The surface that the binder covered lay on a DUF3194 domain-containing protein from Methanothermobacter, where a few strands ran beside a helix. The strands offered an exposed backbone edge and a patch of acidic side chains, while the helix mixed hydrophobic and polar ones. The binder was a nanobody, numbered here sequentially along its chain.

The target sequence: MKKLTKEDSDKIAKLLSTTIEKFIFSKISKKEIRDIDITIVLDYEKGLDVDISIELIPYESSKIEPEIVKEAINLAYKELDQHIQHLDAPP

The starting nanobody: EVQLVESGGGLVQPGGSLRLSCAASGGTYDTDRMGWFRQAPGKEREFVAAINVYRGSTAYADSVKGRFTISADNSKNTAYLQMNSLKPEDTAVYYCAKLFRSRVVDWGQGTLVTVSS

The two are predicted to dock like this:
Amino acid sequence: MKKLTKEDSDKIAKLLSTTIEKFIFSKISKKEIRDIDITIVLDYEKGLDVDISIELIPYESSKIEPEIVKEAINLAYKELDQHIQHLDAPP
Amino acid sequence: EVQLVESGGGLVQPGGSLRLSCAASGGTYDTDRMGWFRQAPGKEREFVAAINVYRGSTAYADSVKGRFTISADNSKNTAYLQMNSLKPEDTAVYYCAKLFRSRVVDWGQGTLVTVSS
């Protein structure tokens, strides 16, 4: 199967990060969030293996619904599946 | 930040079954995997099973393959460990964990499983 180049991997990571940020800010005002820490790891040894974690860093007075992070990860995985064929790889 | 609460531990005879549950409270930090580890008295904590709760892929320690099944209901933030054909060697405190790849980022408090006649 075709192995993705480093350029392709960077494009995928940027696509997922952009998808996550757009979703989060569609639900939460920028006044509520100090930062978003997104970690995406892609590994191509035996097909594409992807892992995603997200941390929202709210301002101390902000209350953020926890389901938003889970929804963002789910959306990122859906976007990935639509972008790349045969995305399932075992851990 | 994220709290993990295990349940379902107890005393069971060899050959019996137990189902462990792990409920994760939501948080502003999340990862894509949940798993189970165990620690027998006097031994190091060891990996048992893990699942990517968004993709469904699983991994198992060799000592439990074919006997234990990990599953998840991501809509309930819950992972399960079905333990069948239990042996005395499975006696341990079982810990639920949140993982990123192979790294544990959060631990539960543990639930005791005792397999004894």

Every effect reported here rests on the evaluation of a predicted interface, so structures and outcomes alike were computed rather than measured.

At the outset, the nanobody's CDR1 loop ran along the target strand from D51 to L56, CDR2 faced the helix around target Y77, and CDR3 lay across the strands near target V41. Each candidate carried one or more swaps, chosen by a script, and was compared with the best design so far, which we will call the reference.

## Candidate 1: positions 57 and 101

S57G in CDR2 and R101Y in CDR3 were together predicted to diminish binding sharply. Binder S57 had no lasting contact, whereas R101 had rested on target V41 and formed salt bridges with D43 and D51. The candidate could not be placed reliably, so its contacts offered no explanation, and the starting design remained the reference.

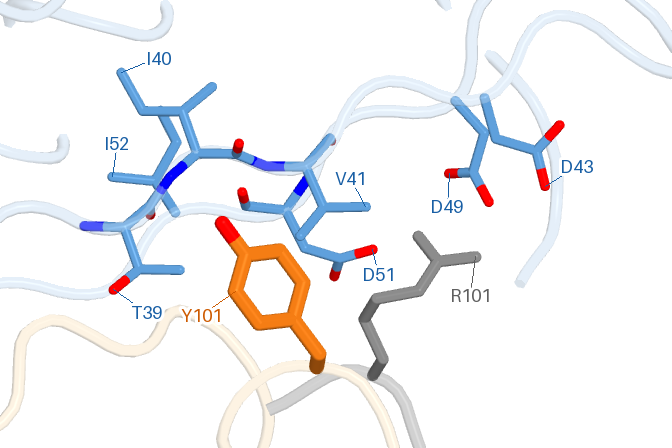
R101Y near target V41, D43 and D51, overlaid on the earlier pose, with the old side chain gray, the new one orange and target residues blue. The close-ups each come from a single predicted structure, whose polar contacts are dashed; the description keeps to bonds found in a majority of the models.

## Candidate 2: positions 28 and 55

With T28L in CDR1 and R55Y in CDR2, predicted binding fell steeply. Binder T28 had hydrogen-bonded to the backbone of target L56 and touched I64, and R55 had leaned on target Y77. Both swaps brought in more hydrophobic side chains, but without a trustworthy pose neither could be blamed.

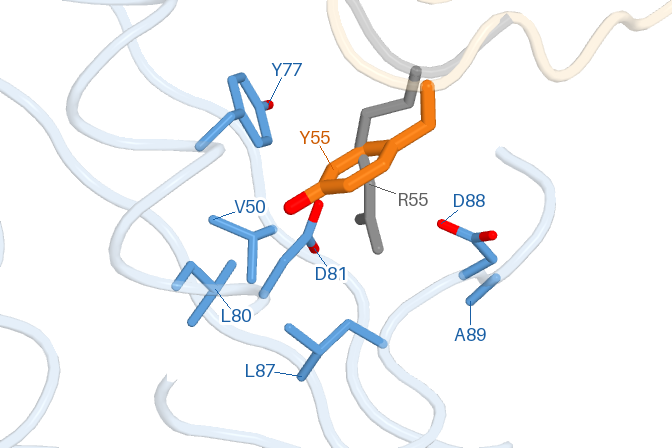
R55Y overlaid on the earlier pose, near target Y77, L80 and D81.

## Candidate 3: position 29

Y29H, in CDR1, was predicted to boost binding. The tyrosine had lain against target I54 and E55. Histidine stayed against E55 and hydrogen-bonded to target S53, while binder N52 gained a bond to the backbone of target V50. A compact, polar ring probably suited this exposed stretch of strand because it could both pack and bond. This became the reference.

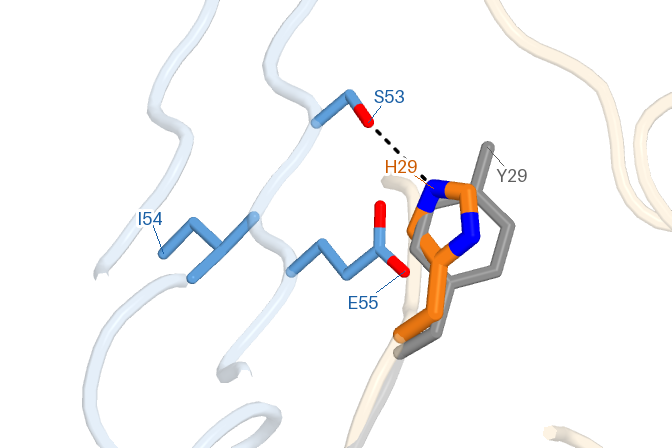
Y29H beside target S53, I54 and E55.

## Candidate 4: positions 30 and 101

D30Y in CDR1 and R101T in CDR3 jointly boosted predicted binding. Binder position 30 kept its backbone hydrogen bond to target I54, and its packing shifted from V69 and I73 to P66 and V69, hydrophobic neighbours that plausibly favoured a ring over a charge. T101 still touched target V41 and D51 without arginine's salt bridge.

Elsewhere, binder Y54 gained contact with target K70, while T31 and D32 lost some of theirs. Neither swap could be credited separately, and both entered the reference.

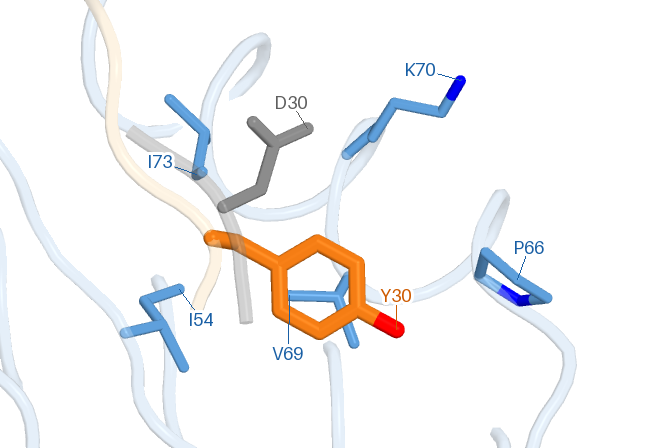
D30Y among target I54, P66, V69 and I73.

## Candidate 5: positions 29 and 100

Binding was predicted to diminish with H29Q and the CDR3 swap F100Y. Glutamine preserved the hydrogen bond to target S53 but left E55, which binder T28 now bonded instead. F100 had spread across target T39, V41, D51, I52 and S53, and tyrosine retained all but V41. Either loss of packing might have mattered, and the pair was dropped.

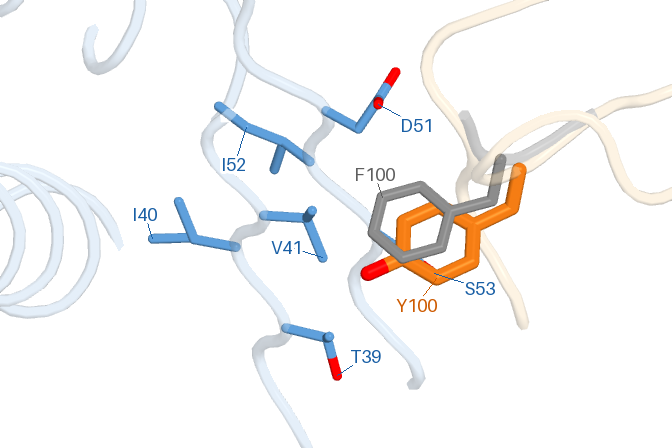
F100Y over target T39, V41, D51, I52 and S53.

## Candidate 6: position 103

The CDR3 swap R103S was predicted to diminish binding greatly. Neither side chain made steady contact with the target, although binder R33 lost its salt bridge to target D49. Arginine may have supported the loop or complemented the acidic surface from a distance, but the contacts did not account for so large an effect.

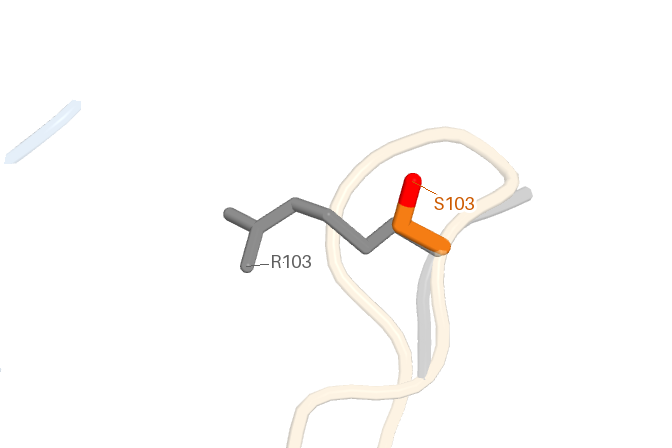
R103S, with the old binder overlaid on the new pose and no target residue close enough to draw.

## Candidate 7: position 53

V53P, in CDR2, diminished predicted binding. Neither valine nor proline engaged the target, and the only change was a new backbone hydrogen bond between binder D32 and target I52. Proline restricts a loop's shape, but the contacts left this loss unexplained. The reference stood.

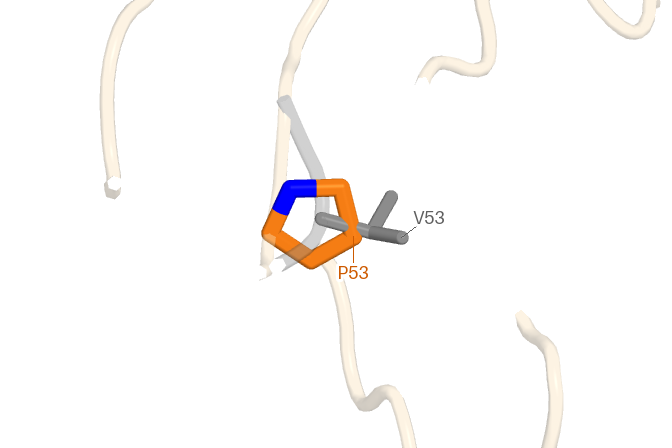
V53P, with no target residue close enough to draw.

## Candidate 8: positions 30, 32 and 52

A large drop in binding was predicted for Y30N and D32Y in CDR1 combined with N52H in CDR2. Binder Y30 had covered target P66 and V69, while D32 and N52 had both hydrogen-bonded to target Y77. The swaps altered much of what faced the helix, and no dependable pose emerged to separate their effects.

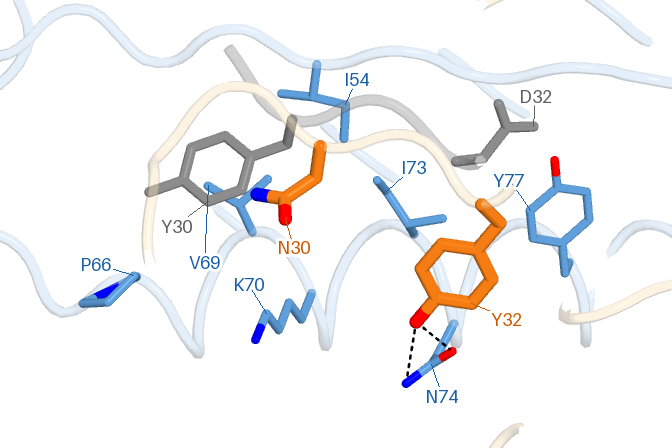
Y30N and D32Y near target P66, V69, I73 and Y77.

## Candidate 9: positions 28, 30 and 100

T28W, Y30I and F100Y were predicted to diminish binding severely. Binder T28 and Y30 had paired their backbones with target L56 and I54, and F100 had covered the strands. Bulky tryptophan might have disturbed that pairing, but the complex was too uncertain to show it.

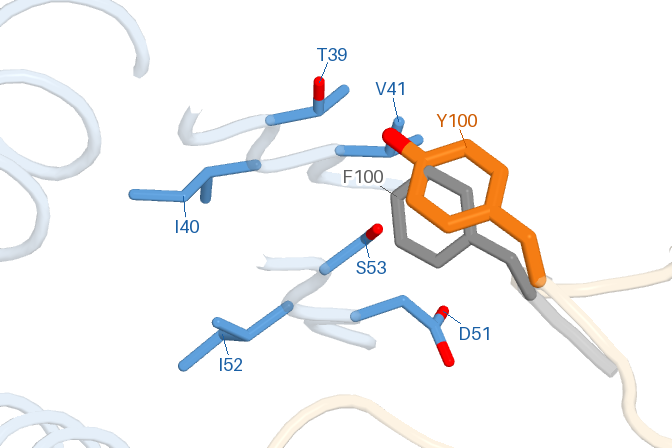
F100Y overlaid on the earlier pose, near target T39, V41, D51 and S53.

## Candidate 10: positions 52 and 55

Making N52I and R55A in CDR2 greatly diminished predicted binding. Binder N52 had hydrogen-bonded to target Y77, whereas isoleucine only grazed Y77 and D49. R55 had lain along Y77 and formed a salt bridge with target D81, and alanine reached neither. CDR1 gained some contacts and lost others, apparently without making up for the missing polar links.

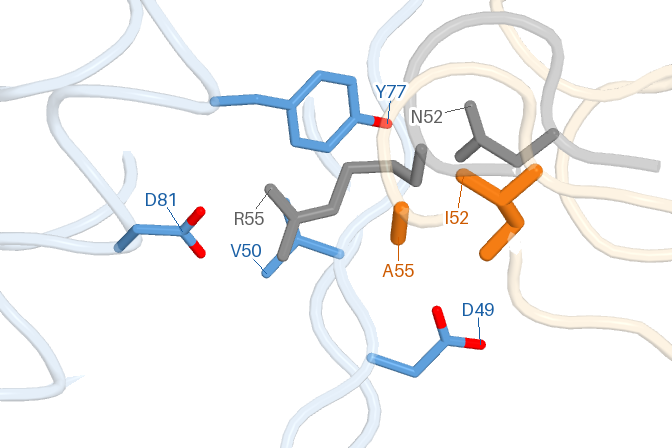
N52I and R55A near target D49, Y77 and D81.

## Candidate 11: positions 100 and 101

The CDR3 pair F100L and T101N was predicted to diminish binding. Leucine kept target T39, D51 and S53 but lost V41 and I52. Asparagine also left V41, trading threonine's packing for a backbone hydrogen bond to target D51. New contacts from binder T28, D32 and R33 did not rescue the candidate, perhaps because V41 was left uncovered.

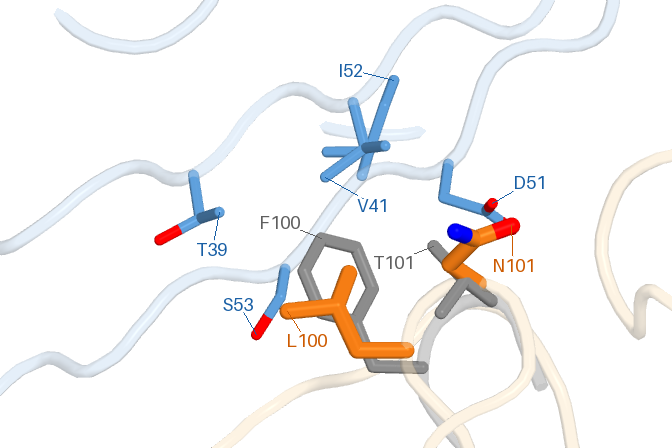
F100L and T101N over target T39, V41, D51, I52 and S53.

## Candidate 12: positions 54 and 55

For Y54I and R55M, both in CDR2, the prediction was much weaker binding. Binder Y54 had nestled against target K70, I73, N74 and Y77, with R55 reaching D81. The nanobody now adopted another pose, with isoleucine on target F25, I36 and I38 and methionine on I33 and I36. These hydrophobic contacts seemed a poor substitute for the hold on the helix.

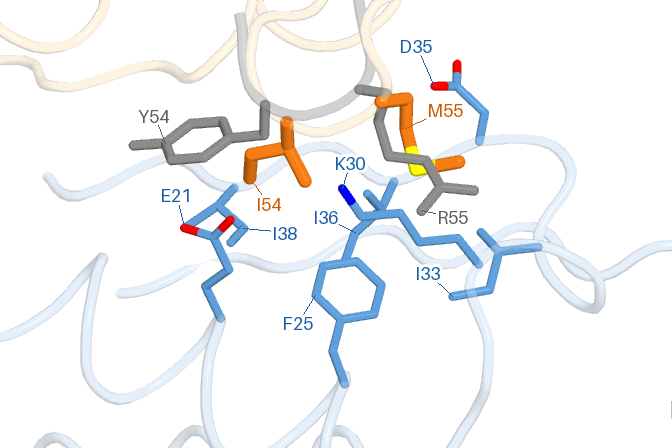
Y54I and R55M near target F25, I33, I36 and I38, with the old binder overlaid on the new pose.

## Candidate 13: positions 30, 54 and 100

Y30L, Y54G and F100P diminished predicted binding drastically. Each binder loop gave up an aromatic ring, from over target P66 and V69, the helix around I73, and the strands respectively. Losing so much packing surface was a plausible cause, though no reliable pose was available to confirm it.

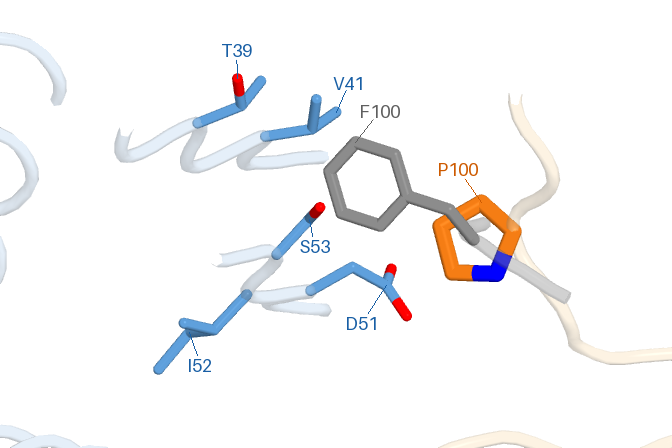
F100P overlaid on the earlier pose, near target T39, V41, D51 and S53.

## Candidate 14: position 102

S102T, in CDR3, left predicted binding essentially unchanged. Neither residue held a steady contact, so the added methyl group presumably had nothing on the target to meet. The reference kept its serine.

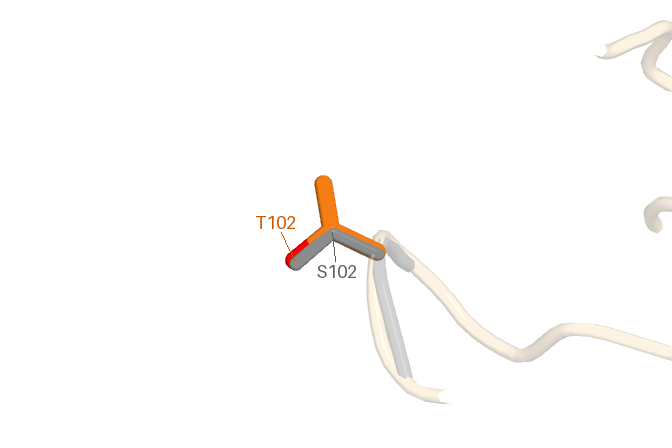
S102T, with no target residue close enough to draw.

## Candidate 15: positions 29 and 100

Pairing H29K with F100L was predicted to diminish binding markedly. Lysine lost histidine's hydrogen bond to target S53 and merely brushed the strand, even with acidic E55 nearby. Leucine again failed to reach target V41 and I52. Binder T28 and D32 gained hydrogen bonds, but these apparently could not replace the two rings.

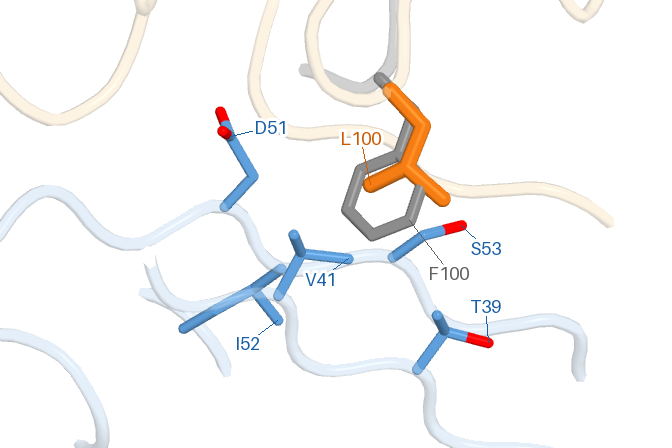
F100L over target T39, V41, D51, I52 and S53.

## Candidate 16: positions 32 and 101

Predicted binding diminished steeply with D32Y and T101H. Binder D32 had sat near the like-charged target D51, bonding to Y77 and the I52 backbone. Tyrosine turned to the helix instead, touching I73, N74 and Y77 and bonding to N74 and the K70 backbone. H101 met target V41 and D43 and made a backbone bond to D51. These plentiful contacts did not explain the loss, though the larger side chains may have crowded the interface.

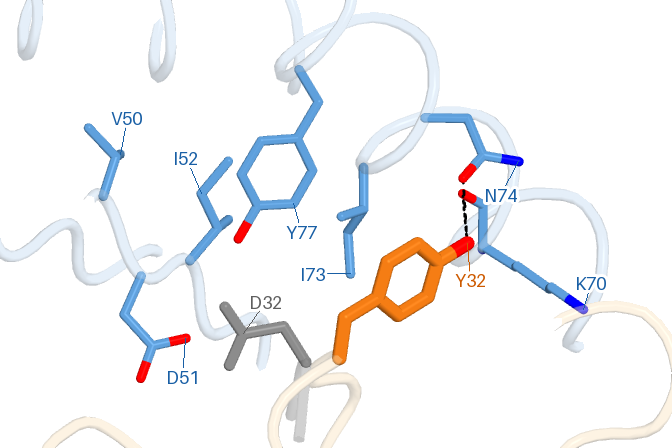
D32Y among target D51, I52, K70, I73, N74 and Y77.

## Candidate 17: positions 32, 53 and 102

Together, D32V, V53P and S102T were predicted to boost binding. Valine gave up aspartate's hydrogen bonds, removed its charge from beside target D51, and settled against I73 and Y77, where a small hydrophobic group plausibly fitted well. Binder P53 and T102 made no steady contacts.

Binder R55 took over the salt bridge to target D49 from R33, T31 regained target S53, and T101 exchanged packing on D51 for a backbone bond. Alone, V53P had been unfavourable and S102T neutral, but D32V was not isolated, so the gain belonged to the combination. All three entered the reference.

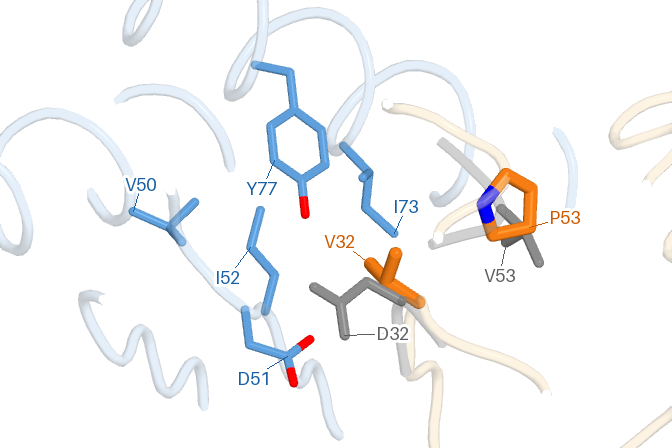
D32V and V53P, with target D51, I52, I73 and Y77.

## Candidate 18: positions 54, 55 and 100

Y54R, R55V and F100Y were predicted to diminish binding heavily. The pose changed, and CDR2 abandoned target Y77 and the salt bridges to D49 and D81. Binder R54 paired with target E21, V55 touched D35, and Y100 moved to D37, I38 and T39. As in candidate 12, replacing Y54 and R55 together accompanied departure from the site.

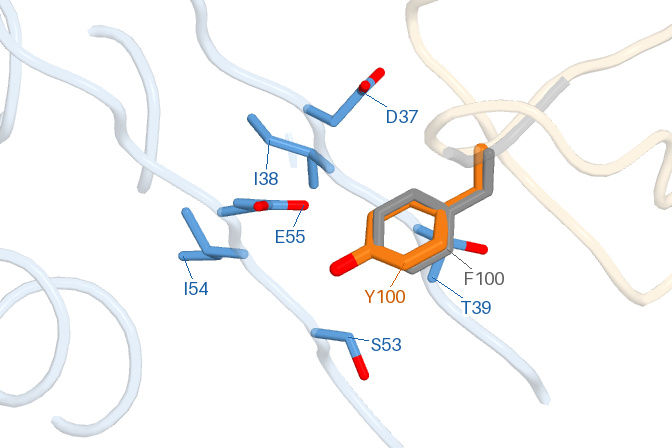
F100Y near target D37, I38 and T39, with the old binder overlaid on the new pose.

## Candidate 19: positions 33 and 54

R33T in CDR1 and Y54I in CDR2 brought a large predicted loss of binding. Threonine scarcely reached target D51, where arginine had formed a salt bridge. Isoleucine retained target Y77 but lost K70, I73 and N74. Both the strand and the helix were probably held less well, and the reference stood.

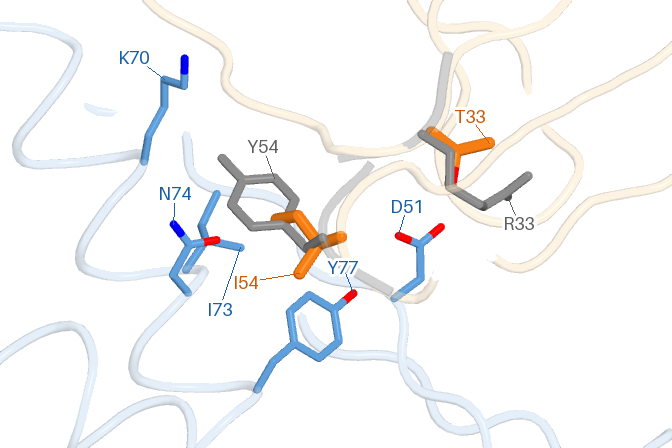
R33T and Y54I near target D51, K70, I73, N74 and Y77.

## The best design and its lessons

Candidate 17 was the best overall, carrying Y29H, D30Y, D32V, V53P, R101T and S102T. Its interface was modelled with confidence, and it was predicted to bind far better than the starting nanobody.

Its sequence: EVQLVESGGGLVQPGGSLRLSCAASGGTHYTVRMGWFRQAPGKEREFVAAINPYRGSTAYADSVKGRFTISADNSKNTAYLQMNSLKPEDTAVYYCAKLFTTRVVDWGQGTLVTVSS

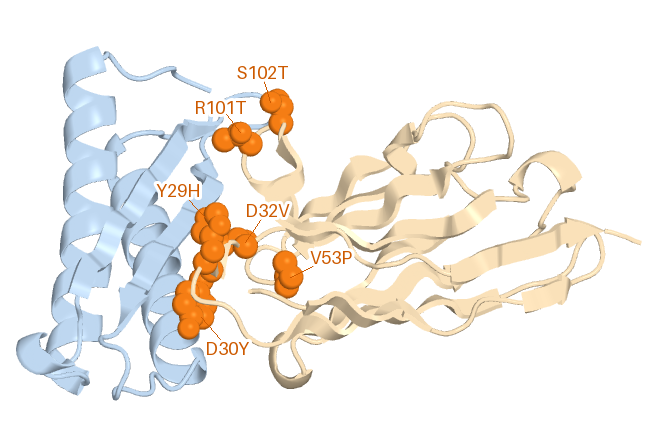
The final complex, with the target pale blue, the binder pale orange and side chains that differ from the start as orange spheres.

The predictions favoured a binder that held strand and helix together. Along the strand, binder positions 28 and 30 paired their backbones with target L56 and I54, and a small polar ring at 29 met S53 and E55. Phenylalanine at binder 100 spanned the strands, with a compact threonine at 101 beside target V41.

Against the helix, the favoured designs had tyrosines at binder 30 and 54, a small hydrophobic residue at 32, and asparagine at 52 bonding to target Y77. Arginines at binder 33 and 55 answered the target's acidic D51, D49 and D81. Most of these preferences were inferred from combined swaps.

The predictions argued against replacing binder Y54, R55 or F100, since every candidate that did so fared worse, and against tyrosine at 32. They also cautioned against treating residues away from the interface as free to change, because binder R103 mattered greatly without any steady contact with the target.